The target was human NEDD8, a ubiquitin-like protein. The site lay on the face of its β-sheet and the adjoining loops, against which the second and third helices of a 78-residue minibinder rested.

Target sequence: MLIKVKTLTGKEIEIDIEPTDKVERIKERVEEKEGIPPQQQRLIYSGKQMNDEKTAADYKILGGSVLHLVLALRGG

Starting binder sequence: MSKYEELLERFNRRFDRFIRKAYRRAKRRGSARSIRIFKLVKAIHRNFREYAEENKDNLEAIETLAEAMIEYLEELLQ

None of these binders was made or assayed; all structures and binding effects were computed. Each mutant was built on the running best, initially the starting design. Mutations always refer to the binder, and NEDD8 residues are marked as the target's.

## Mutant 1: Y51F

Y51F removed the hydroxyl from a helix 2 tyrosine that lay against target H68. Of the starting design and this variant, neither was predicted to be the better binder, and the mutation was not kept. F51 still met target H68, suggesting that the ring sufficed for this contact.

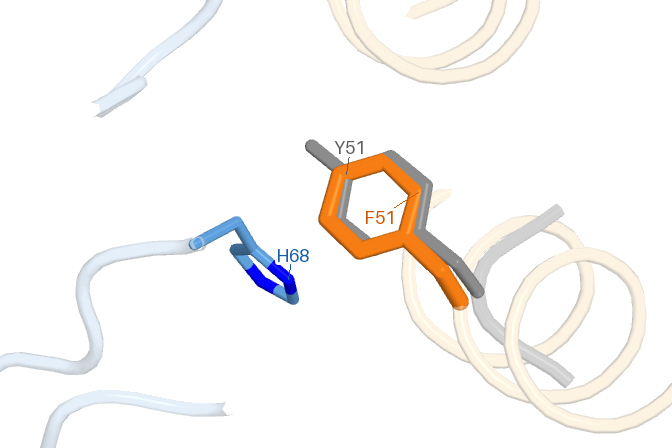
Y51F beside target H68, with the old side chain in gray, the new one in orange and the target in blue. Only one of the repeated predictions is pictured each time, with dashes for its possible hydrogen bonds; some don't hold up in repeat predictions, and the text doesn't count them.

## Mutant 2: K27I+Y51F

Y51F, facing target H68, was paired with K27I, at a helix 1 position without lasting target contact. The variant was predicted to bind about as well as the running best and was set aside. I27 stayed out of the interface and F51 remained on target H68. Binder T64 gained contact with target I44, while binder L76 lost target L73.

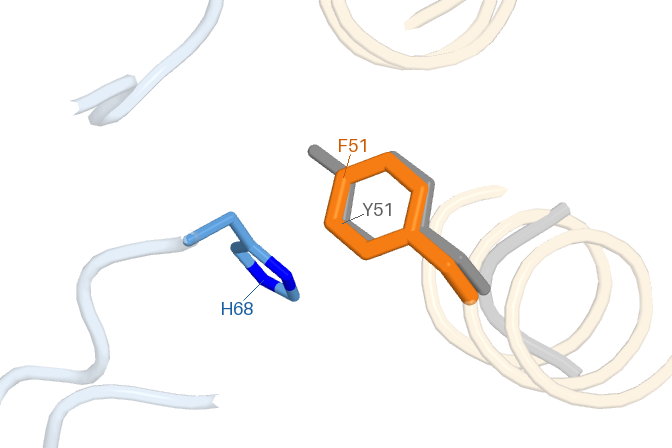
Y51F in the double mutant, with target H68.

## Mutant 3: Y51S+M69I+Y72K

Before these mutations, Y51 touched target H68, M69 grazed target L8 and V70, and Y72 lay against target L8, L71 and L73. Against the running best, the variant lost heavily on predicted affinity and was discarded. It could not be placed reliably on the target. Losing two aromatic rings and bringing a charge to a leucine-rich patch were plausible causes, though no mutation was isolated.

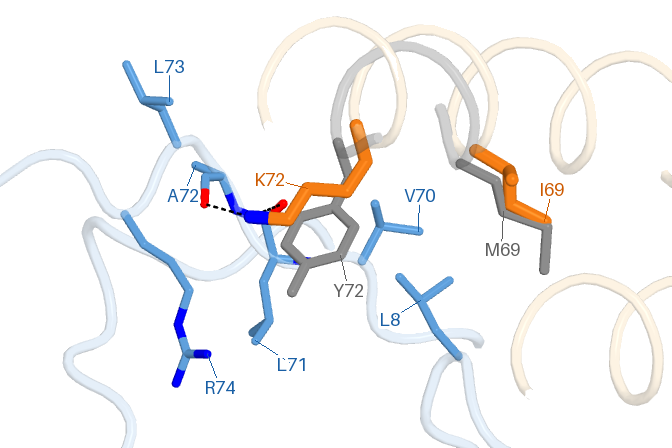
Y72K and M69I with target L8, V70, L71 and L73.

## Mutant 4: A66G

A66G removed a helix 3 methyl group that had no persistent target contact. The A66G form was predicted to perform slightly better than the running best and replaced it. G66 also stayed clear of the target, so the contacts did not explain the gain.

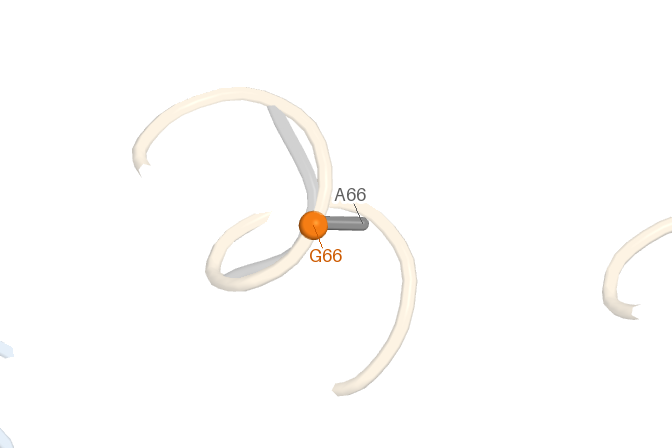
A66G, with no target residue near enough to be drawn.

## Mutant 5: E71Q+E75V

Two helix 3 glutamates were replaced. E71 had formed a salt bridge with target R42; E75 had formed one with target R74, besides touching target L73 and hydrogen-bonding to its backbone. Versus the running best, the variant was predicted to bind worse and was dropped. Q71 made a hydrogen bond to target R42, and V75 kept only nonpolar contact with target L73. Binder Y72 and L76 lost that leucine, although T64 gained target I44. Removing acids opposite two arginines probably contributed to the decline.

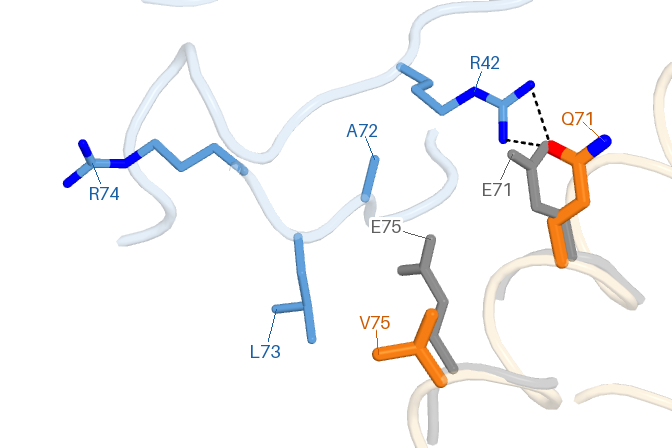
E71Q and E75V with target R42, A72, L73 and R74.

## Mutant 6: A61S

A61S added a hydroxyl to a helix 3 residue that brushed target G47. Between the running best and this variant, the predictions favored neither, and alanine stayed. S61 only skimmed target S46 and G47, apparently too lightly to matter.

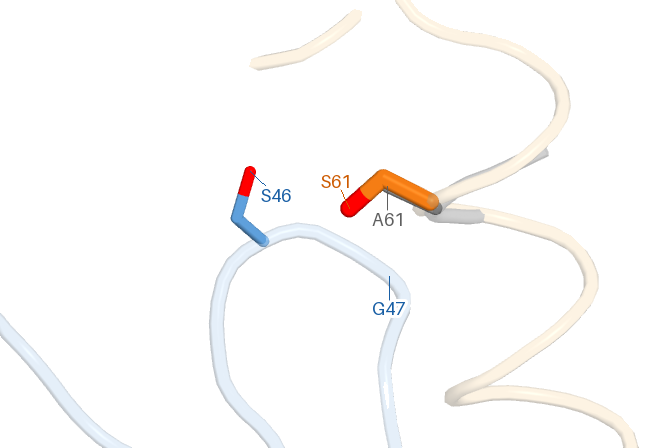
A61S near target S46 and G47.

## Mutant 7: K27I+E60K+Y72F

K27 and E60 had no stable target contact, whereas Y72 rested on target L8, L71 and L73. The triple variant was expected to bind about as well as the running best and was not retained. F72 kept the same leucines, I27 remained uninvolved, and K60 grazed target G47. The tyrosine hydroxyl appeared dispensable on this nonpolar surface.

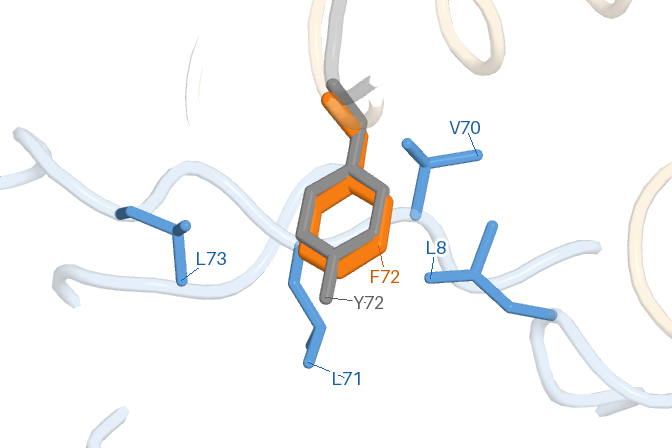
Y72F with target L8, V70, L71 and L73.

## Mutant 8: A68V

A68V enlarged a helix 3 residue that sat against target V70. Against the running best, the variant lost by a wide margin on computed affinity and was rejected. V68 reached target R42 and I44 as well as V70, and binder E71 gained packing and a salt bridge with target R74. The added contacts did not account for the loss; a β-branched side chain may have crowded a spot where the helix closely approached the sheet.

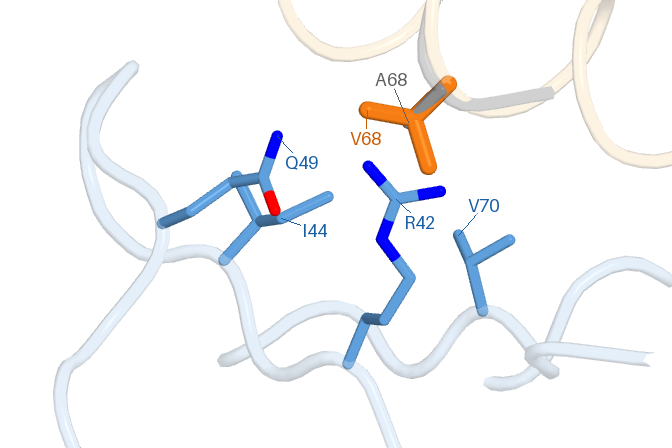
A68V with target R42, I44, Q49 and V70.

## Mutant 9: L8A+I44V+M69Y

Binder L8, in helix 1, had no lasting target contact, binder I44 leaned on target L8, and M69 only brushed target L8 and V70. The mutated form was predicted to perform better than the running best, and all three mutations were carried forward. Y69 now packed against target L8 and V70. V44 still touched target L8 and was joined there by binder L40, while N47 lost its packing with target L8 and T9 but kept its hydrogen bonds. The larger ring plausibly covered the hydrophobic patch more fully, although its effect was not isolated.

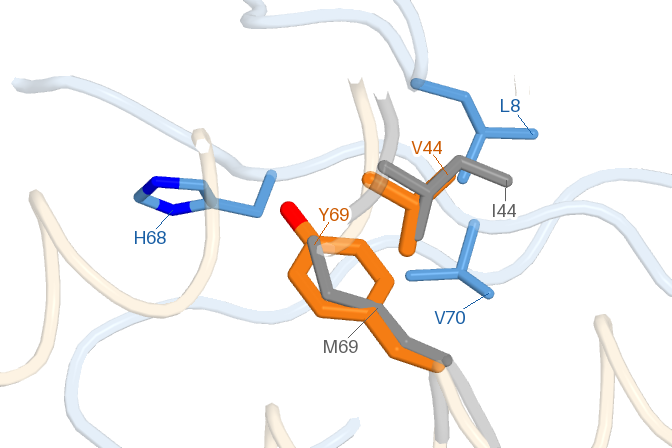
M69Y and I44V with target L8, H68 and V70.

## Mutant 10: L65R+Y72I

In helix 3, L65 had contacted target H68, and Y72 target L8, L71 and L73. Versus the running best, L65R+Y72I was predicted to bind far worse and was discarded. No dependable binding geometry emerged. A charge within the interface, the loss of the ring, or both may have disrupted the packing.

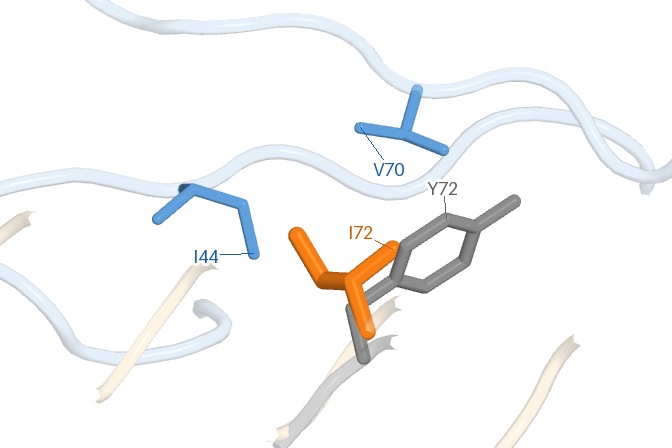
Y72I with target I44 and V70, the previous binder superimposed on the new pose.

## Mutant 11: A61S

A61S recurred in the updated binder, where A61 lightly touched target S46 and G47. Of the variant and the running best, neither was the better predicted binder, so the design was unchanged. Serine made the same marginal contacts, consistent with a tolerant position at the rim.

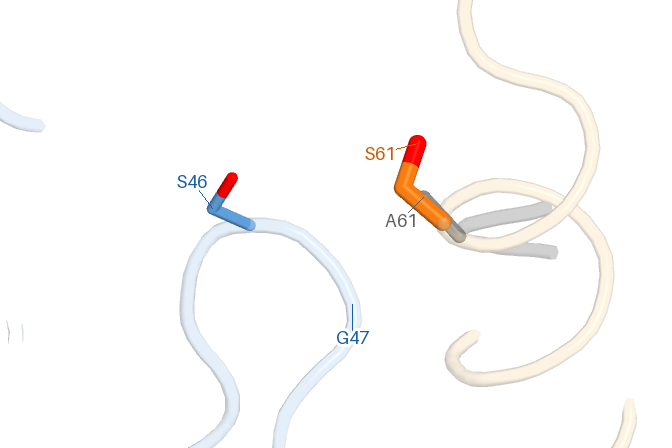
A61S alongside target S46 and G47.

## Mutant 12: N47L+L65Y

N47, in helix 2, had hydrogen-bonded to the backbone of target T7 and L8, and L65 had lain against target H68. The variant was expected to bind much worse than the running best and was dropped. Its placement on the target was uncertain. A leucine side chain cannot form those hydrogen bonds, and tyrosine may have been too bulky at position 65; either could have been responsible.

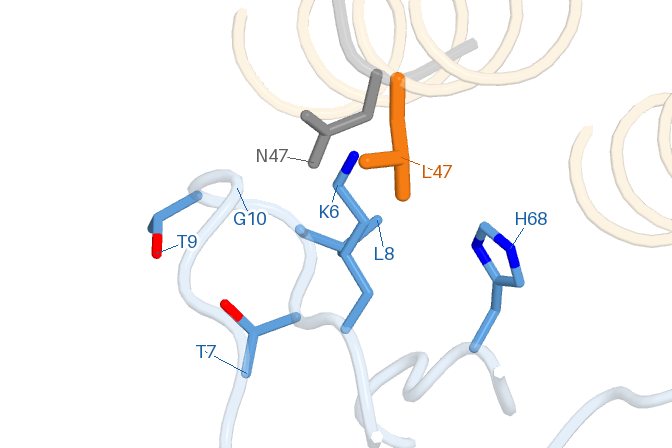
N47L with target K6 through G10 and H68.

## Mutant 13: F11L+V44T+Y72F

F11, in helix 1, made no regular target contact, V44 touched target L8, and Y72 covered target L8, L71 and L73. Against the running best, the variant lost badly on predicted affinity and was not kept. F72 held its contacts and L11 stayed uninvolved, but T44 scarcely reached target L8. Binder L40 lost target L8, A43 lost target T9, and N47 lost its hydrogen bond to target T7, although E75 gained a salt bridge with target R42. The polar threonine, or altered internal packing from F11L, may have loosened the hold of helix 2.

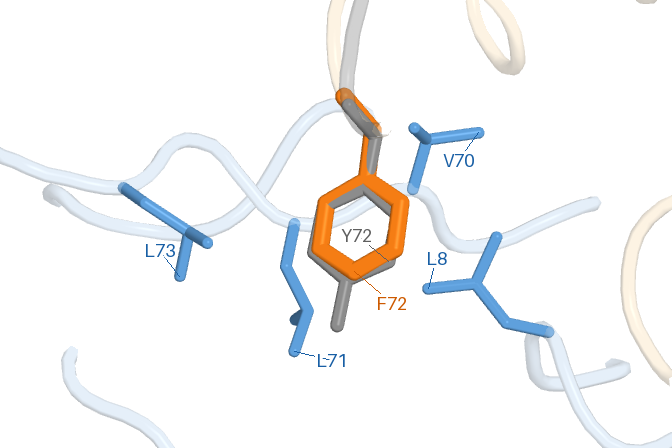
Y72F in the triple mutant, with target L8, V70, L71 and L73.

## Mutant 14: V44I+N58D

V44I restored isoleucine at a position touching target L8, and N58D changed a loop residue outside the interface. This form was modelled as performing on a par with the running best and was not adopted. Binder I44 met target L8, and D58 made no steady contact. Either hydrophobic residue seemed adequate at position 44, which argued against I44V as the source of the gain in mutant 9.

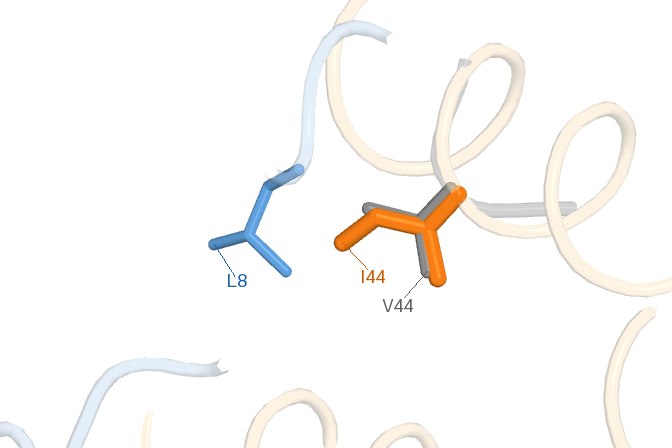
V44I beside target L8.

## Mutant 15: E60K+Y72F

E60 had no persistent target contact, and Y72 lay on target L8, L71 and L73. Versus the running best, E60K+Y72F was predicted to bind slightly better, and both mutations were kept. F72 added target V70 to the leucine contacts, while K60 had no stable partner. A closer fit of the ring may have helped, but the mutations were not separated. With K27I, on an earlier design, the pair had only tied, so the benefit may have depended on context.

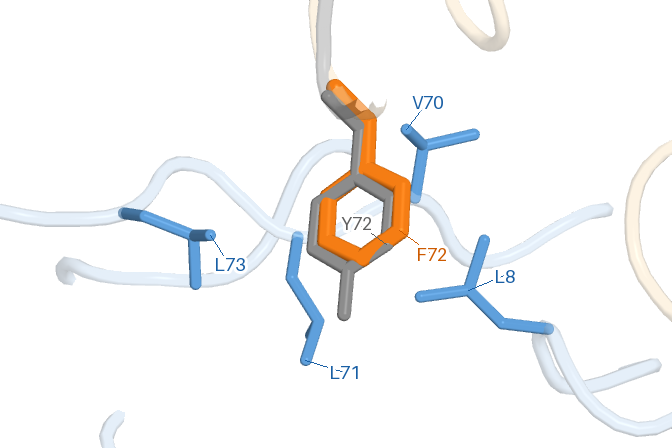
Y72F among target L8, V70, L71 and L73.

## Mutant 16: N47M+L65T+Y69L

N47 had hydrogen-bonded to the backbone of target T7 and L8, L65 had touched target I44 and H68, and Y69 had covered target L8 and V70. Of the two designs, the better predicted binder was by far the running best, which was retained. The variant had no reliable bound arrangement. Losing the amide and shrinking two packing residues probably weakened the contacts of both helices, in unknown proportions.

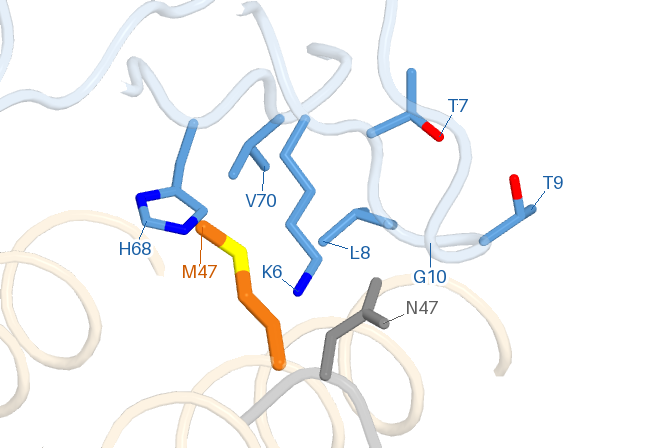
N47M with target K6 through G10, H68 and V70.

## Final design and target preferences

The best design overall was mutant 15, which carried L8A+I44V+E60K+A66G+M69Y+Y72F. It was predicted to bind far better than the starting design, and its interface was modelled with confidence.

Final binder sequence: MSKYEELAERFNRRFDRFIRKAYRRAKRRGSARSIRIFKLVKAVHRNFREYAEENKDNLKAIETLGEAYIEFLEELLQ

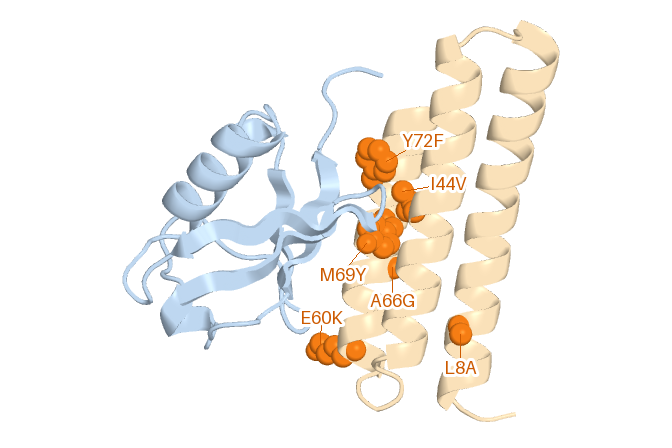
The final complex, with the target in pale blue, the binder in pale orange and side chains that differ from the start as orange spheres.

The predictions favored hydrophobic coverage of target L8, V70, L71 and L73. This came from aromatic rings at binder positions 69 and 72, valine or isoleucine at 44, and leucines at 40 and 76. Leucine at 65 and either tyrosine or phenylalanine at 51 suited target H68, and a small alanine at 68 suited target V70. Around this patch, the favored designs kept N47 bonded to the backbone of target T7 and L8, and glutamates at 71 and 75 near target R42 and R74.

The predictions disfavored valine at 68 and the joint removal of those glutamates. On the evidence of combined mutations only, they also argued against serine at 51, threonine at 44, lysine or isoleucine at 72, nonpolar replacements for N47, and charged, polar or bulkier replacements for L65.